Researcher: Which surface of the target does this nanobody cover?

Modeller: It lies across a patch of loops, helices and a little strand on a heme-binding protein from Pseudomonadota. Every structure and every effect on binding discussed here is computed, not measured.

Researcher: The target's sequence is: MRVLMRQSAFALILSGLATPGALAAGSHLVSSQKLDWETATKLASEAVRICAAQGYSVTAAVVDPSGHQQAVVKGDTVPLQSLSVSYRKAYTAFSYGQAFDKNTTSELINAKLAGPENGALNTIPEVLFVPGGVTLRKADHRVIGGLGVSGAPGGDKDEACAKDAVAELQGEFQ

The starting nanobody, our first template, is: QVQLVESGGGLVQVGGSLRLSCVVSGSTFSTALVGWYRQAPGKRREMVADIFSSGSTAYAGSVKGRFTISRDNAKKTSYLQMNNVKPEDTGVYYCRLISSLDYWGQGTQVTVSS

The two are predicted to dock like this:
Amino acid sequence: MRVLMRQSAFALILSGLATPGALAAGSHLVSSQKLDWETATKLASEAVRICAAQGYSVTAAVVDPSGHQQAVVKGDTVPLQSLSVSYRKAYTAFSYGQAFDKNTTSELINAKLAGPENGALNTIPEVLFVPGGVTLRKADHRVIGGLGVSGAPGGDKDEACAKDAVAELQGEFQ
Amino acid sequence: QVQLVESGGGLVQVGGSLRLSCVVSGSTFSTALVGWYRQAPGKRREMVADIFSSGSTAYAGSVKGRFTISRDNAKKTSYLQMNNVKPEDTGVYYCRLISSLDYWGQGTQVTVSS
Repeated sequence: MRVLMRQSAFALILSGLATPGALAAGSHLVSSQKLDWETATKLASEAVRICAAQGYSVTAAVVDPSGHQQAVVKGDTVPLQSLSVSYRKAYTAFSYGQAFDKNTTSELINAKLAGPENGALNTIPEVLFVPGGVTLRKADHRVIGGLGVSGAPGGDKDEACAKDAVAELQGEFQ
Repeated sequence: QVQLVESGGGLVQVGGSLRLSCVVSGSTFSTALVGWYRQAPGKRREMVADIFSSGSTAYAGSVKGRFTISRDNAKKTSYLQMNNVKPEDTGVYYCRLISSLDYWGQGTQVTVSS
């Protein structure tokens, strides 16, 4: 019992010295924020539900700051191609929304980011400058991911579903 | 129902020219990505040219400088102008449209003869 108590005392001392705030202040590491999986799933589900209420079967994909899918919700009758298209819209909205301070793939197109001077961007496999992607931002404007929707009868309708889902859940991104 | 109807294929002599057309119905065209792909006998389908909604283009290295992709949004039509054709340009040419989904045409045959 005396040896275990001394080991416990050393463990408590180490825990007290390793407070997360103190180590983070002095490190060469940075923190980034992303949605938790429950909120990412809610967001994707809400985009699908909003489009379904309009008679559209869609897939919604959420990407996190790694640029990978974090949540995917596929509607009941939307074609298989919606899996790749929703991902590429989400990726594009995340990556280039961050780089160019835009909020949707429509805004990226209108800023002519897919124009001749940026032709090399179109060779990136994950990139798709087509409406239906929304950049996910915190209240302080920091980008935390992207949402892409595919399957409505037009990319503008995909994007409307995505924007409405973000607007509904925006309070959870604080 | 989205339909992609290709036309303009056929027989063309080496060094000649041919223009392919793809007419799109049932989908938003002006914001879509349009592509032309080809498949030679015994080969995989390969990208030939893409045209984005902005008018920006991309080409396979083997056709750059010889082929020109264009679009007419008012007619919902894409064109592939094929100039100075070579025997290796022989194949089935497919129109591709990416809008809310990813759509393919049925293809049109191009045959380059000496």

Where do they meet?

Modeller: In the binder's CDR3, Ile98 rests against target Leu128, Ser100 lies along the target's Ser150 to Gly154 stretch, Leu101 meets target Pro79, Ser82 and Gly151, and Asp102 touches target Gln81. In CDR2, Phe52 contacts target Asn122, and Ser56 hydrogen-bonds to the backbone of target Ala114 and Gly115. Thr31 in CDR1 sits against target Pro131.

Researcher: All changes are in the binder. What does Asp50Asn in CDR2 do?

Modeller: Predicted affinity decreases sharply. Asp50 has no steady contact with the target, yet with a neutral amide in place of its carboxylate the binder cannot be placed reliably. The contacts do not explain this.

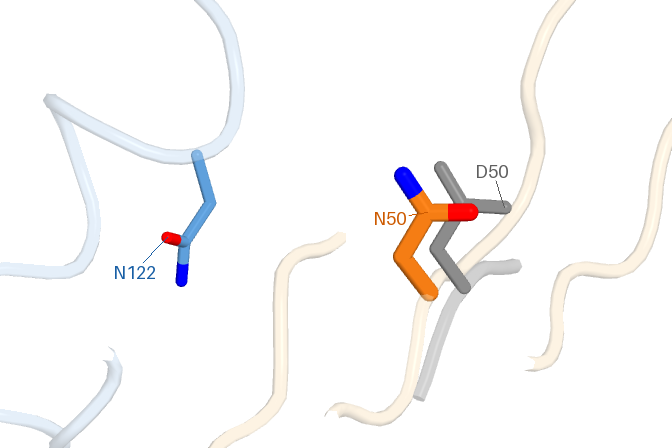
Asp50Asn beside target Asn122, with the old side chain gray, the new one orange and the target's residues blue. Here and below, any dashes link polar atoms that lie close in one sampled model; only those that persist from model to model count as bonds in the text.

Researcher: And Ser100Ala in CDR3?

Modeller: It is a large predicted loss, with no dependable binding geometry. Ser100 hydrogen-bonds through its backbone to target Ser150 and Gly151, and also bonds to the backbone of target Ala152. Alanine lacks the hydroxyl, so it probably takes up room against this loop without offering a polar contact in return.

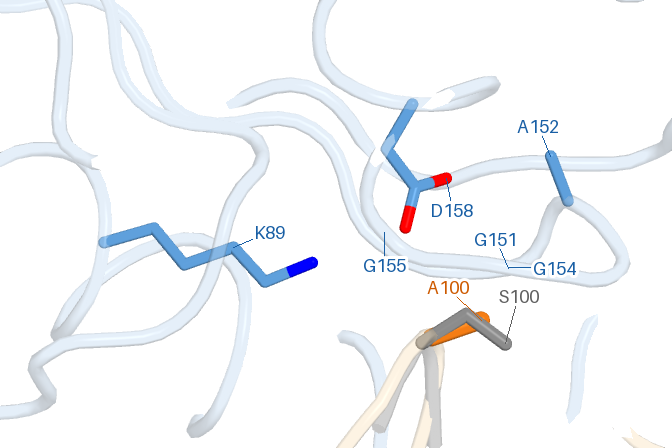
Ser100Ala among target Lys89, Gly151, Ala152 and Gly154.

Researcher: What about Ser54Arg, Ile98Lys and Ser100Leu together?

Modeller: That variant comes out far behind in the prediction, and its placement is uncertain. Ser54 in CDR2 has no steady partner to lose. Lysine puts a charge where Ile98 meets the nonpolar target Leu128, and leucine may crowd the target loop around Gly151, but no single change can be blamed.

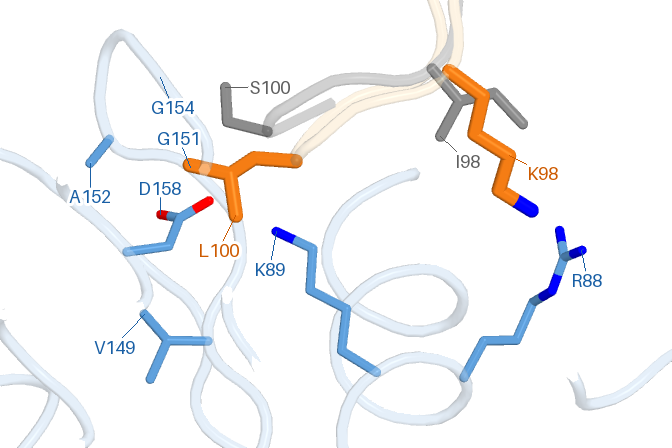
Ser100Leu and Ile98Lys laid onto the template's pose, near target Arg88, Lys89 and Gly151.

Researcher: How do Thr31Asp, Leu101Pro and Asp102Arg fare?

Modeller: They are computed to be strongly unfavorable, leaving no clear complex. Aspartate brings a charge next to target Pro131, proline constrains the backbone and removes the leucine that meets target Pro79 and Ser82, and arginine reverses the charge beside target Gln81. Any of these could contribute.

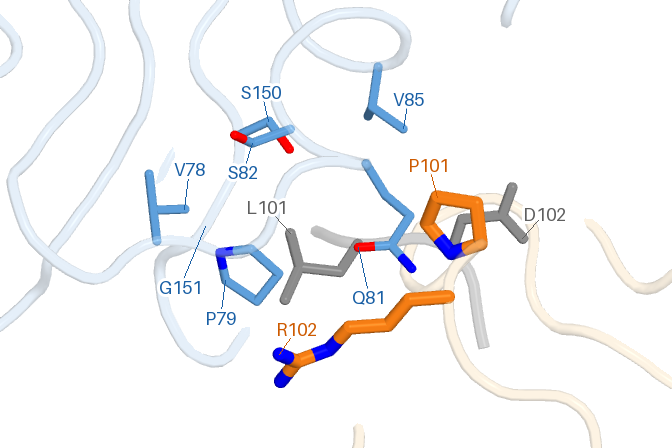
Leu101Pro and Asp102Arg laid onto the template's pose, near target Pro79, Gln81 and Ser82.

Researcher: What happens with Ser100Gly?

Modeller: Predicted affinity increases greatly, and this variant becomes the template. Glycine gives up serine's bond to target Ala152 and its packing against Gly151 and Gly154, but keeps the backbone bonds to target Ser150 and Gly151. Binder Ser99 gains a hydrogen bond to the backbone of target Gly155, and binder Thr28 gains one to target Asp156, while binder Ser56 loses its bond to target Ala114. The spot appears tight: serine may partly pay for its bulk with its hydroxyl, alanine cannot, and glycine may let the two backbones settle together.

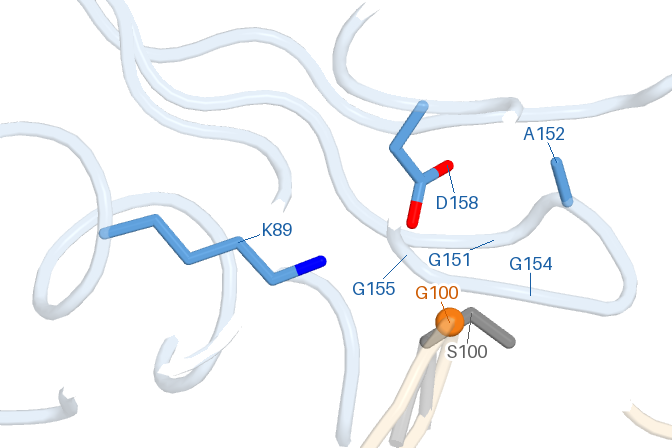
Ser100Gly among target Gly151, Ala152, Gly154 and Gly155.

Researcher: What about Asp50Asn, Phe52Ile and Ser54Asn, all in CDR2?

Modeller: They give a predicted gain, and all three join the template. Asn50 now hydrogen-bonds to the backbone of target Asn122. Ile52 lies against target Phe129, whereas Phe52 lies against Asn122. Ser54 only grazes target Lys112, but the longer Asn54 bonds to the backbone of target Ile109 and Ala114 and rests on Ala114. Binder Thr28 loses its bond to target Asp156.

Asp50Asn alone is a large predicted loss in the starting design, so context matters. Perhaps removing the ring at binder position 52 opens access to target Asn122, but the changes are not separated, and binder Gly100 is now present too.

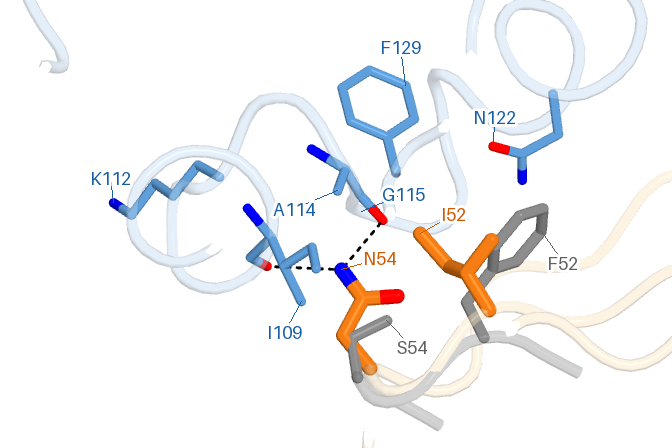
Ser54Asn and Phe52Ile with target Ile109, Ala114, Asn122 and Phe129.

Researcher: And Asp102Phe in CDR3?

Modeller: It is expected to hurt. Phenylalanine keeps aspartate's backbone hydrogen bond and packing with target Gln81 and also reaches target Val85, while binder Leu101 gains contact with Gln81. The added contacts do not explain a loss; removing the negative charge may cost more than they return.

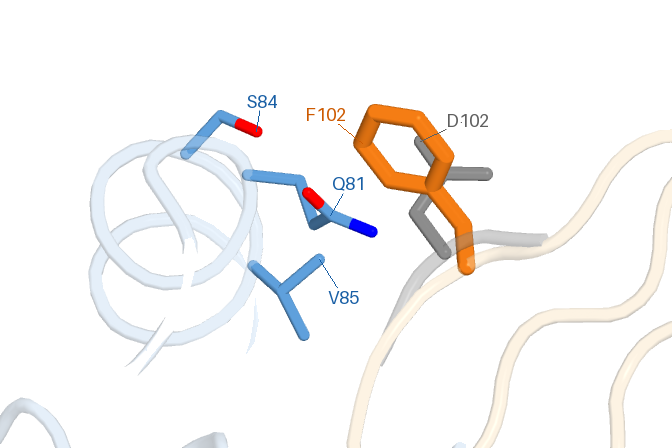
Asp102Phe beside target Gln81, Ser84 and Val85.

Researcher: What comes of Thr31Val, Ser99Val and Leu101Tyr?

Modeller: Predicted affinity decreases steeply, and no reliable arrangement emerges. Ser99 bonds through its backbone to target Lys89 and also to the backbone of target Gly155, and valine has no hydroxyl for the latter. Tyrosine may be too large for leucine's place by target Pro79 and Ser82, and Val31 removes a hydroxyl beside target Pro131. Their effects cannot be told apart.

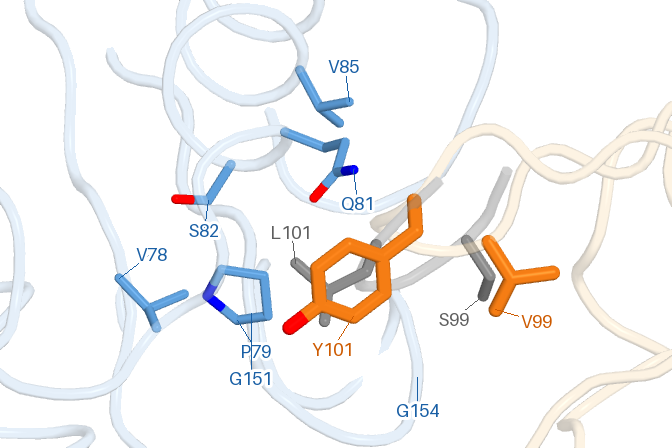
Leu101Tyr and Ser99Val with target Pro79, Ser82, Gly151 and Gly154.

Researcher: How about Thr28Phe, Ala58Pro and Gly100Ser?

Modeller: The combination falls far behind in the prediction, without a settled position on the target. Thr28 in CDR1 only skims target Pro153, Gly154 and Asp156, as Ala58 in CDR2 skims target Gly119, Asn122 and Thr123. Restoring Ser100 undoes a large predicted gain, making it a likely contributor, though the bulky ring and the proline may add to the loss.

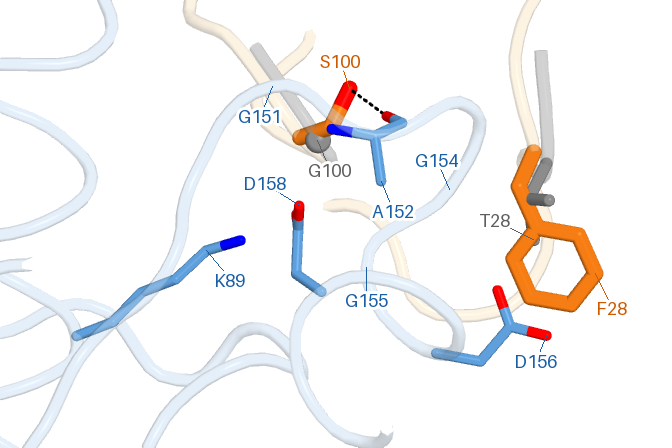
Gly100Ser and Thr28Phe with target Gly151, Gly154 and Asp156.

Researcher: What does Thr57Val in CDR2 do?

Modeller: Predicted affinity is essentially unchanged, so the template keeps threonine. These similarly shaped side chains both just brush target Gly119 and Asn122, suggesting that the hydroxyl does little here.

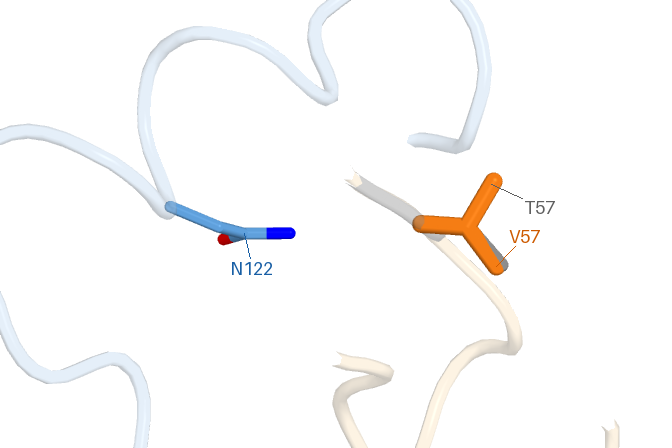
Thr57Val near target Asn122.

Researcher: And Asp102Asn?

Modeller: This is computed to be highly unfavorable, and the binder's placement becomes doubtful. Asparagine is close to aspartate in size and could in principle keep the contacts with target Gln81. Like phenylalanine, it removes the charge, but without a ring to compensate against target Val85. A role for the charge is only an inference, since Asp102 shows no salt bridge.

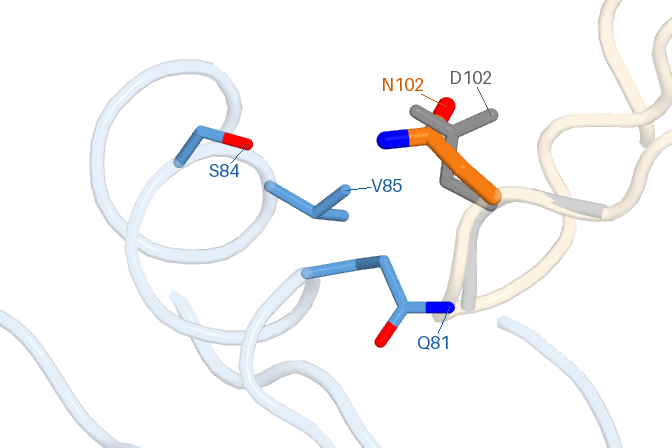
Asp102Asn laid onto the template's pose, beside target Gln81, Ser84 and Val85.

Researcher: What about Asn50Gln, Thr57Asp and Ser99Phe?

Modeller: Together they are expected to hurt badly, and the modelled complex is unreliable. Glutamine lengthens the side chain that bonds to target Asn122, and aspartate adds a charge nearby. Phenylalanine replaces the small hydroxyl that reaches the backbone of target Gly155. Each is a plausible cause, but none is isolated.

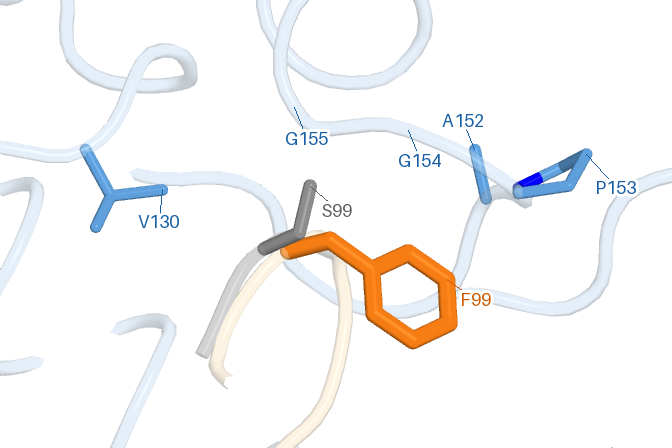
Ser99Phe with target Val130, Ala152, Pro153 and Gly155.

Researcher: How does Asn54Lys fare?

Modeller: It comes out about level in the prediction and is not kept. Asparagine's bonds to the backbone of target Ile109 and Ala114 give way to lysine lying against Ile109, while binder Asn50 gains a hydrogen bond to target Asn122. These differences may roughly cancel.

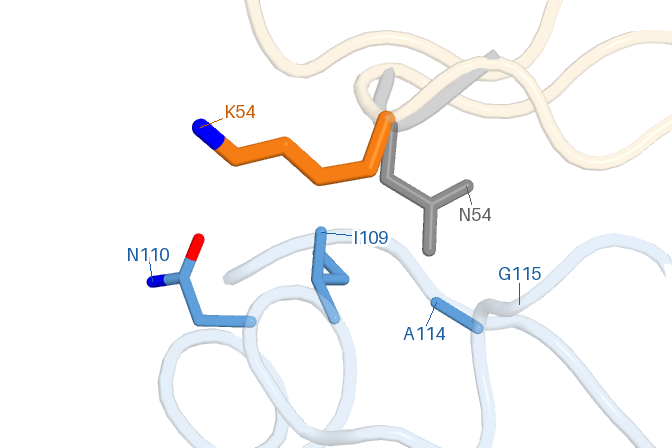
Asn54Lys with target Ile109, Asn110, Ala114 and Gly115.

Researcher: What happens with Leu33Asp, Ile52Leu and Ser56Tyr?

Modeller: The predicted loss is large, with no trustworthy fit. Leu33 in CDR1 lightly touches target Leu128 and Val130, nonpolar company for an aspartate. Leu52 shifts the branching against target Phe129, and tyrosine puts a large ring where Ser56 bonds to the backbone of target Gly115. Which matters most is unresolved.

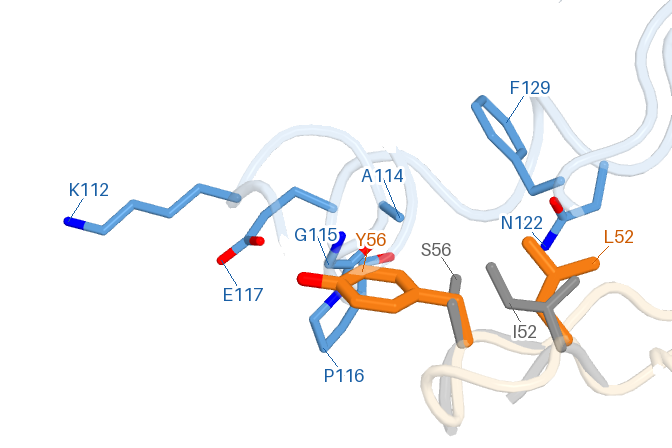
Ser56Tyr and Ile52Leu laid onto the template's pose, near target Ala114, Gly115 and Phe129.

Researcher: And Thr28Val, Thr31Ser and Asn50Ser?

Modeller: They are computed to be about neutral, and the template stays. Val28 makes firmer contact with target Gly154 than threonine does, Ser31 still meets target Pro131, and Ser50 hardly reaches target Asn122, losing the backbone bond. That bond seems dispensable, at least in this combination.

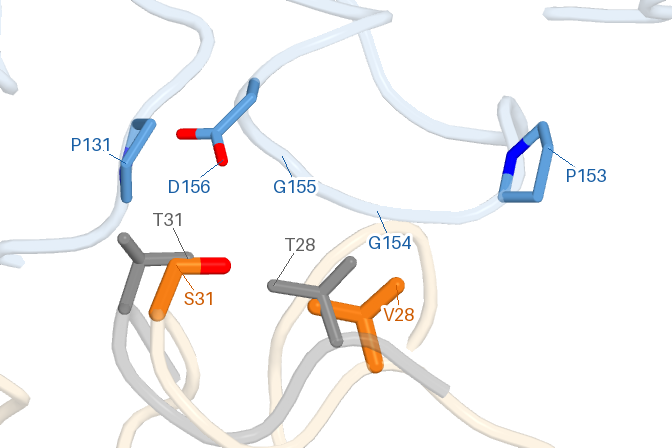
Thr31Ser and Thr28Val with target Pro131, Pro153 and Gly154.

Researcher: What does Ser56Thr in CDR2 do?

Modeller: Predicted affinity increases, and the change enters the template. Ser56 bonds to the backbone of target Gly115, whereas Thr56 bonds to the backbone of target Ala114 and rests against Gly115. Threonine keeps a hydroxyl and adds a methyl, which probably fits the open surface that a glycine leaves.

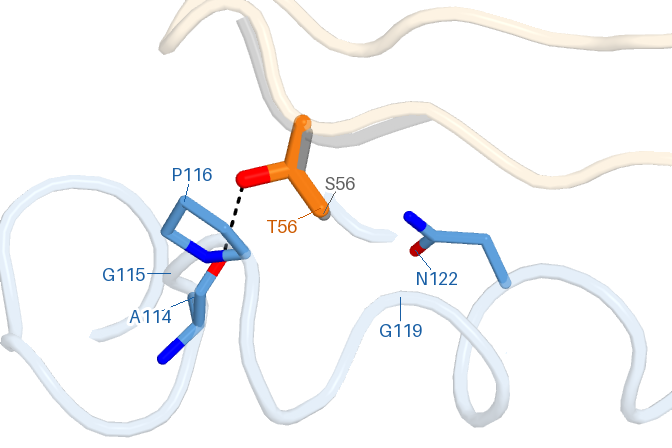
Ser56Thr with target Ala114, Gly115 and Pro116.

Researcher: Which design is best overall?

Modeller: The one carrying Asp50Asn, Phe52Ile, Ser54Asn, Ser56Thr and Ser100Gly. It comes out far ahead of the start in the prediction, with a confidently modelled interface. Its sequence is: QVQLVESGGGLVQVGGSLRLSCVVSGSTFSTALVGWYRQAPGKRREMVANIISNGTTAYAGSVKGRFTISRDNAKKTSYLQMNNVKPEDTGVYYCRLISGLDYWGQGTQVTVSS

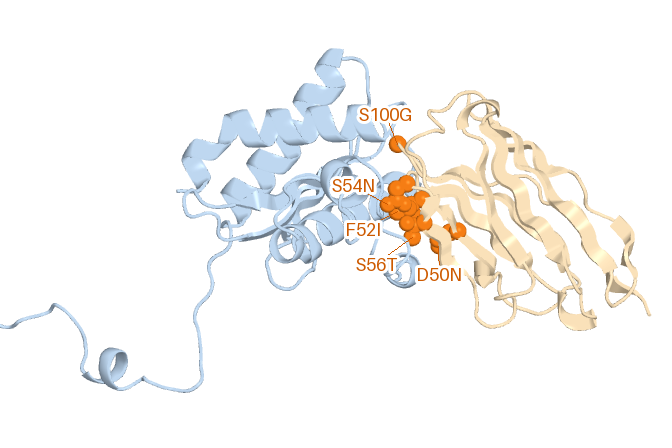
The whole final complex, with the target pale blue, the binder pale orange and the side chains that differ from the start as orange spheres.

Researcher: So what does this target want from a binder?

Modeller: The predictions favor small or polar residues that pair with its exposed backbone, flanked by moderately sized nonpolar ones. In CDR3, the clearest preference is Gly100 against target Ser150 and Gly151. Around it, binder Ser99 bonds to target Lys89 and Gly155, binder Ile98 covers target Val85 and Leu128, and binder Leu101 meets target Pro79 and Ser82, though these three are only changed in combinations. Beside target Gln81, binder Asp102 is favored over both neutral replacements.

In CDR2, the predictions favor Thr56 at target Ala114 and Gly115 and, as a group, Ile52 against target Phe129 with Asn50 and Asn54 reaching the target's backbone. Binder positions 28, 31, 50, 54 and 57 tolerate some substitutions. The predictions argue against alanine or serine at binder position 100 and against removing the acid at 102. Less certainly, they disfavor large rings at 56, 99 and 101, and new charges beside the target's nonpolar residues.